Interviewer: What surface does the binder cover?

Designer: A largely hydrophobic patch of helices, loops and a strand on a bacterial methylated-DNA--[protein]-cysteine S-methyltransferase, a DNA repair protein.

Interviewer: The target sequence is: MNQKIFQIPNFHFYFRILFNQDKLYELTFSEKKSVLIDRQLSLKIINNTRSKFGKEVKNQLSAYFNQKLTSFDIKTHYEGSEFSKKVFNEISAIPYGKTLSYKALAEKIKEPKSARAVGRASGSNKVPIIIPCHRVVGSKGELVGYSGGGGLLFKSYLQLLEKK

The starting binder, a nanobody, is: QVQLQESGGGLVQPGGSLRLSCSASGSTSSINFMGWYRQALGKQRELVANIASGGIALYIDSVKGRFTISRDNAKNMVYLQMNSLKPEDTAVYFCNALSLLGGGGFGSAGYWGQGTQVTVSS

How should I read the results?

Designer: Every structure, and every gain, loss or lack of change in affinity, is computed rather than measured. Numbering runs sequentially along each chain, not by an antibody scheme. Mutations are always in the binder, and each round builds on the best design so far.

Interviewer: Round one makes Phe33 to Leu in CDR1 and Phe106 to Leu in CDR3. What do those rings touch?

Designer: Phe33 sits against the target's Phe11, Phe13, Phe154 and Tyr157, and Phe106 against its Pro128 and Phe154. Predicted affinity is much lower, and no reliable pose emerges. Leucine may be too small to replace a ring among these aromatics.

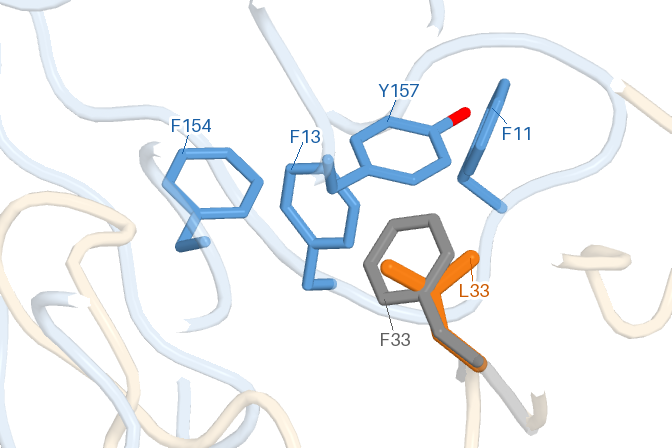
Phe33 to Leu beside target Phe11, Phe13, Phe154 and Tyr157, with the old side chain gray, the new one orange and the target blue. Only one of the repeated predictions is pictured each time, with dashes for its possible hydrogen bonds; the text counts only contacts that most of the models share.

Interviewer: What about Phe33 to Met, with Leu58 to Phe in CDR2?

Designer: Leu58 rests on target Tyr157, Leu160 and Leu161. The calculation strongly disfavors the pair and cannot place the binder with confidence. Methionine lacks a flat face, and the new ring could crowd the helix.

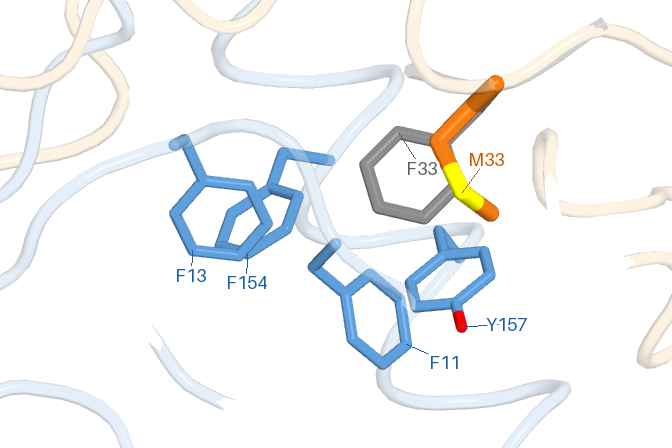
Phe33 to Met with target Phe11, Phe13, Phe154 and Tyr157.

Interviewer: And Asn32 to Asp with Phe33 to Val?

Designer: Asn32 hydrogen-bonds to target Glu31 and the His12 backbone. Predicted binding is sharply reduced, with no dependable pose. Aspartate might repel Glu31, while valine probably underfills the aromatic cluster.

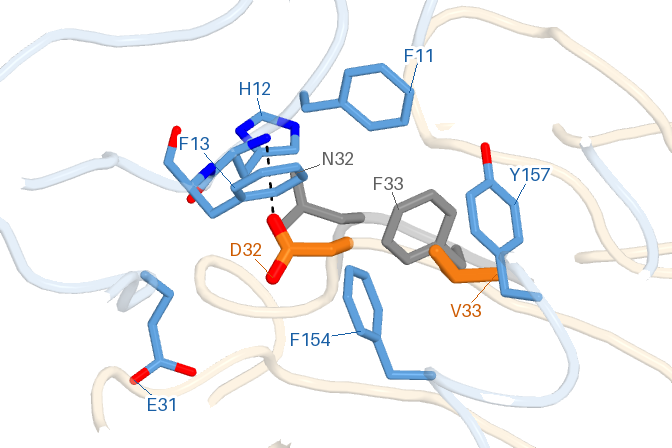
Asn32 to Asp and Phe33 to Val near target Phe11, His12, Phe13 and Glu31.

Interviewer: Round four pairs Ile56 to Phe with Ser108 to Ala.

Designer: Ile56, in CDR2, touches target Phe11, and Ser108, in CDR3, hydrogen-bonds to the backbone of target Gly150 and Gly151. The pair is expected to enhance affinity greatly and becomes the best design so far. Phe56 keeps Phe11 and reaches the target's Asn66 and Gln67, while Ala108 makes a backbone hydrogen bond with Gly150. Binder Gly102 gains one with target Phe29, though Asn32 loses its hydrogen bonds. Broader packing and a resettled CDR3 could both contribute.

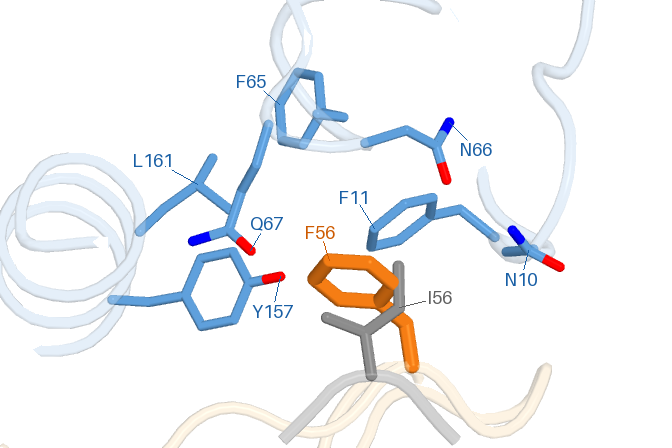
Ile56 to Phe among target Asn10, Phe11, Asn66 and Gln67.

Interviewer: With those carried forward, what of Leu98 to Tyr and Leu100 to Thr in CDR3?

Designer: Leu98 lies on target Gly150, Leu153 and Phe154, and Leu100 on its Phe13, Phe29, Ser30 and Phe154. Predicted affinity is far lower, and the pose is uncertain. Tyrosine may be too bulky here, and threonine too short and polar.

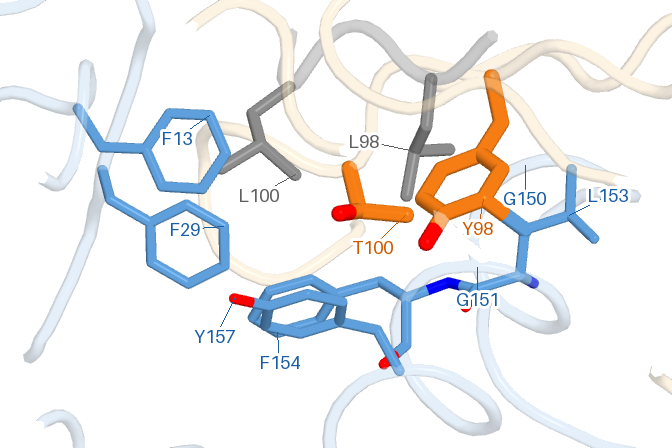
Leu98 to Tyr and Leu100 to Thr near target Phe13, Phe29, Leu153 and Phe154.

Interviewer: Next come Ala52 to Leu and Ala108 to Glu.

Designer: Ala52 meets target Phe11, and Ala108 meets target Gly150. These mutations are heavily disfavored by the calculation, leaving no credible pose. Either site may lack room for a longer side chain.

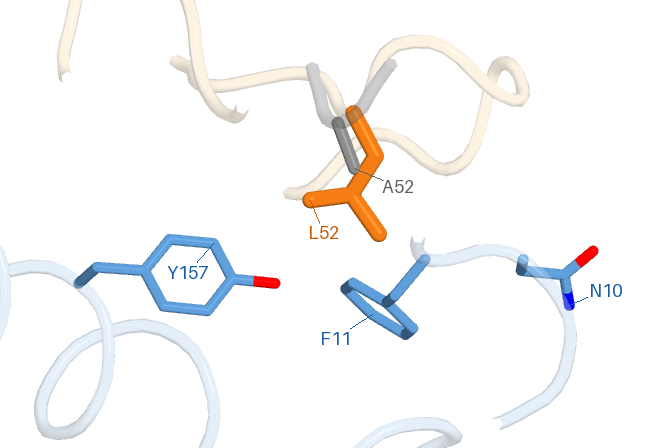
Ala52 to Leu beside target Asn10, Phe11 and Tyr157.

Interviewer: How about Gly55 to Leu with Leu100 to Ile?

Designer: Gly55, in CDR2, only grazes target Asn10, while Leu100 adds a backbone hydrogen bond with target Glu31 to its packing. Predicted binding is greatly reduced, and no pose is trustworthy. Isoleucine branches nearer the backbone, which could spoil that fit, and the CDR2 turn may need glycine.

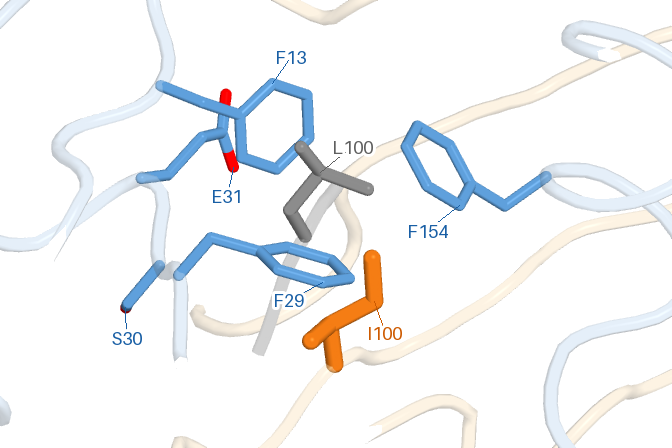
Leu100 to Ile with target Phe13, Phe29, Ser30, Glu31 and Phe154.

Interviewer: Round eight combines Ser30 to Asn with Phe33 to Val.

Designer: The binder's Ser30 touches target Glu31, and Phe33 occupies the aromatic cluster. This is expected to reduce affinity substantially, and the binder's placement is unresolved. Losing the ring is the likelier cause, though neither mutation appears alone.

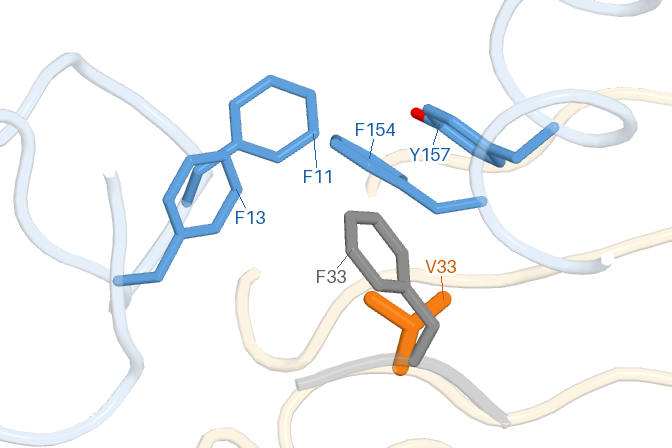
Phe33 to Val facing target Phe11, Phe13, Phe154 and Tyr157.

Interviewer: What happens with Gly55 to Phe and Phe106 to Tyr?

Designer: Gly55 skims target Asn10, and Phe106 now nestles among target residues including Pro128, Cys133, Phe154 and Leu158. The calculation disfavors this by a wide margin and gives no convincing pose. Burying a hydroxyl could be costly, as could replacing the glycine.

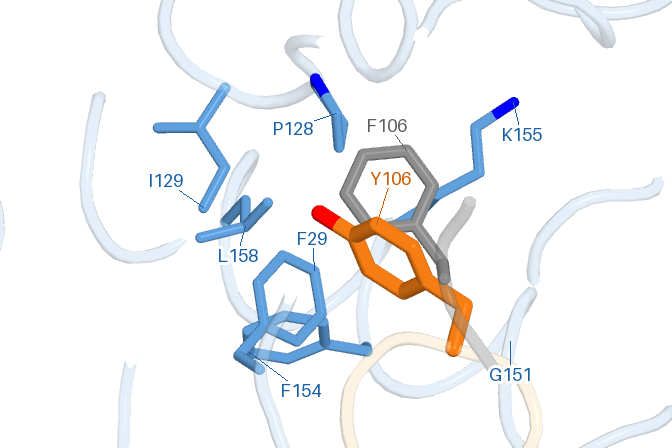
Phe106 to Tyr near target Phe29, Pro128, Phe154 and Leu158.

Interviewer: And Asn32 to Ser with Gly105 to Phe?

Designer: Asn32 leans on target Phe13 and Glu31, while Gly105, in CDR3, hardly reaches target Phe29 and Pro128. Predicted binding is improved, making this the best design so far. Ser32 hydrogen-bonds to Glu31, and Phe105 packs against the target's Pro128, Cys133, Tyr146, Gly151, Phe154 and Leu158. Binder Phe106 leaves Phe29 and Pro128 for target Gly123. The new ring seems to take over that pocket, though the serine may help too.

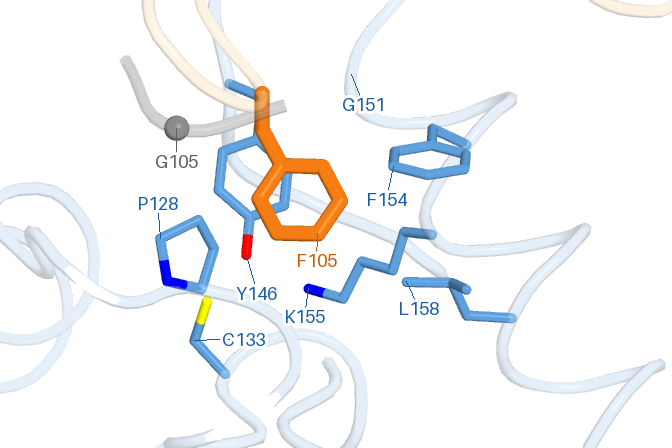
Gly105 to Phe among target Pro128, Cys133, Tyr146, Phe154 and Leu158.

Interviewer: Keeping both, what about Gly54 to Leu and Gly110 to Lys?

Designer: Gly54 brushes target Asn10, Phe11 and His12, and Gly110 brushes target Gly150 and Leu153. Predicted affinity is much lower, without a settled pose. Such light contacts explain little; perhaps the loops need glycine's flexibility.

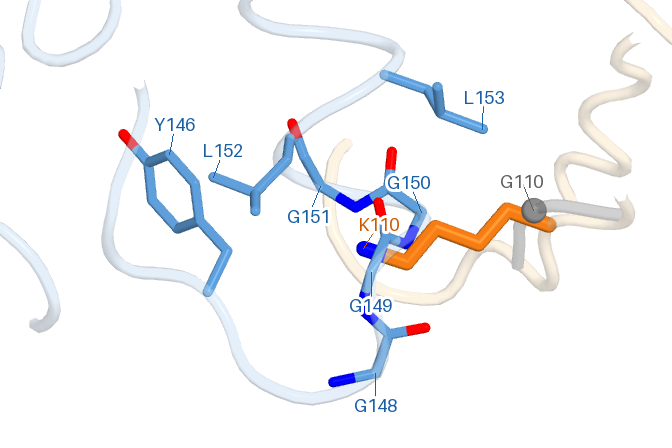
Gly110 to Lys near target Tyr146, Gly150 and Leu153.

Interviewer: Round twelve has Phe33 to Arg and Leu100 to Ile.

Designer: Both original residues contact target Phe13 and Phe154. Predicted binding is severely reduced, and the pose is unreliable. Arginine would bring charge into a hydrophobic cluster, and isoleucine may again be the wrong shape.

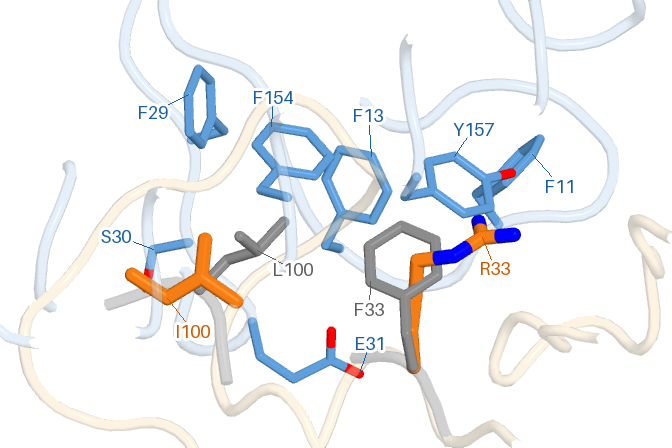
Phe33 to Arg and Leu100 to Ile with target Phe11, Phe13, Phe29 and Phe154.

Interviewer: What does Gly55 to Leu do alongside Leu98 to Val?

Designer: Gly55 is just within reach of target Asn10, and Leu98 covers target Gly150, Leu153 and Phe154. The combination is expected to reduce affinity considerably, although a pose remains. Val98 misses Phe154, and Leu55 adds no real contact. Binder Phe56 slips from Asn10 and Phe11 toward target Leu161, suggesting a disturbed CDR2 as well as thinner packing.

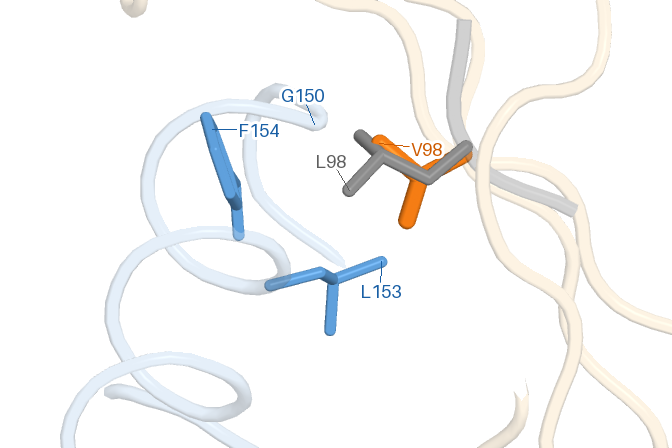
Leu98 to Val against target Gly150, Leu153 and Phe154.

Interviewer: Then there are Leu58 to Tyr and Leu101 to Pro.

Designer: Leu58 sits on target Tyr157, Leu160 and Leu161, while Leu101 lightly touches target Phe29, Ser30 and Val35. The calculation strongly disfavors them and finds no firm pose. A ring at 58 may again be too large, and proline could distort CDR3 beside the target's strand.

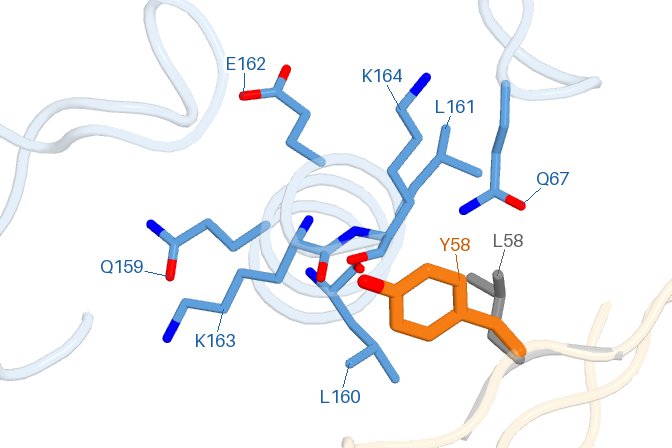
Leu58 to Tyr near target Gln67, Leu160 and Leu161.

Interviewer: How do Gly55 to Glu and Ala97 to Asp fare?

Designer: Gly55 grazes target Asn10, and Ala97 scarcely meets target Leu153. Predicted affinity is far lower, with the pose in doubt. The contacts don't explain it, but charge at the base of CDR3 or a strained CDR2 turn might.

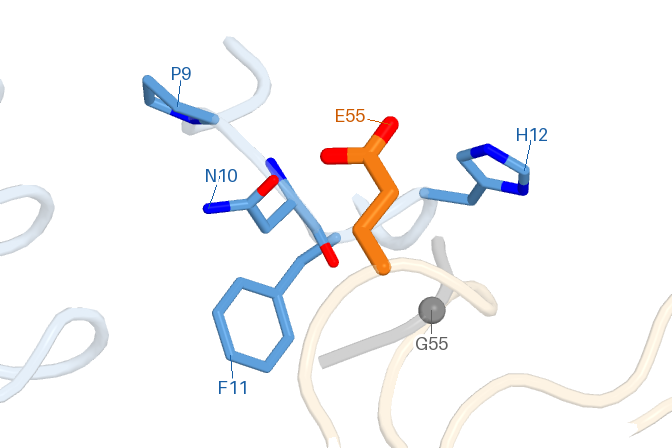
Gly55 to Glu beside target Pro9, Asn10, Phe11 and His12.

Interviewer: And Phe105 to Leu with Ala108 to Pro?

Designer: Phe105 fills the pocket around target Pro128 and Phe154, and Ala108 rests on target Gly150. Predicted binding is greatly reduced. Pro108 touches Gly150 and Gly151, but Leu105 holds no stable contact, and binder Phe106 loses target Gly123. The pocket probably needs the ring, though proline may also reshape the loop.

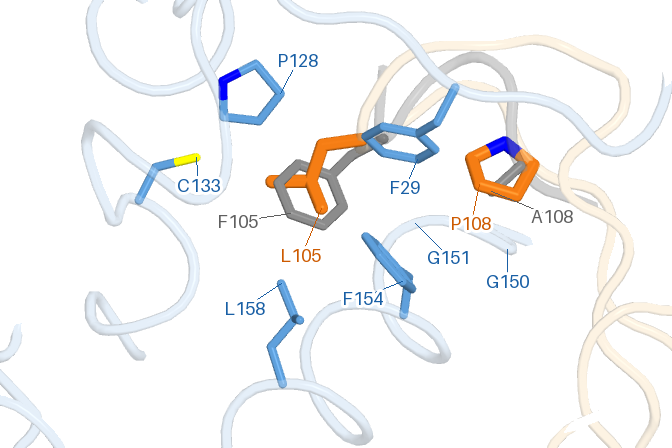
Phe105 to Leu and Ala108 to Pro near target Pro128, Gly150, Gly151 and Phe154.

Interviewer: Which design comes out best overall?

Designer: The one from round ten, carrying Asn32 to Ser, Ile56 to Phe, Gly105 to Phe and Ser108 to Ala. Its predicted affinity is much higher than the starting binder's, and its interface is modelled with confidence. Its sequence is: QVQLQESGGGLVQPGGSLRLSCSASGSTSSISFMGWYRQALGKQRELVANIASGGFALYIDSVKGRFTISRDNAKNMVYLQMNSLKPEDTAVYFCNALSLLGGGFFGAAGYWGQGTQVTVSS

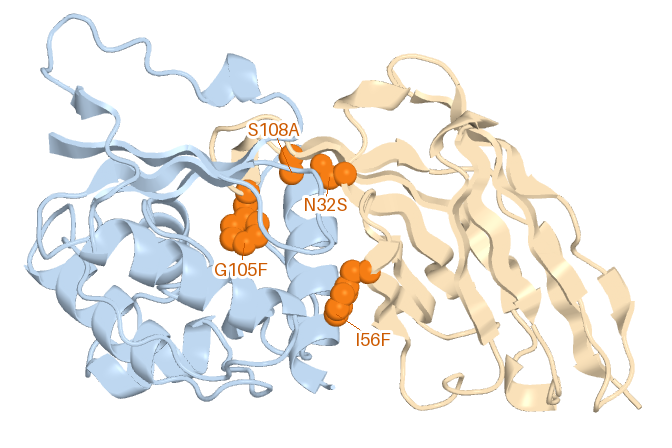
The final complex, with the target pale blue, the binder pale orange and the mutated side chains as orange spheres.

Interviewer: So what does this target want from a binder?

Designer: The predictions favor well-fitted hydrophobic packing around target Phe154. In the binder, that means Phe33 in the aromatic cluster, Phe105 in the Pro128 pocket with Phe106 alongside, Phe56 by target Phe11, and leucines at 58, 98 and 100. They favor small residues at 52 and 108, serine at 32 to meet target Glu31, and CDR3 backbone hydrogen bonds along the target's strand. They argue against shrinking the rings, reshaping those leucines, adding charge near hydrophobic contacts, or replacing the glycines at 54, 55 and 110. Because mutations come in pairs, each single-position preference remains an inference.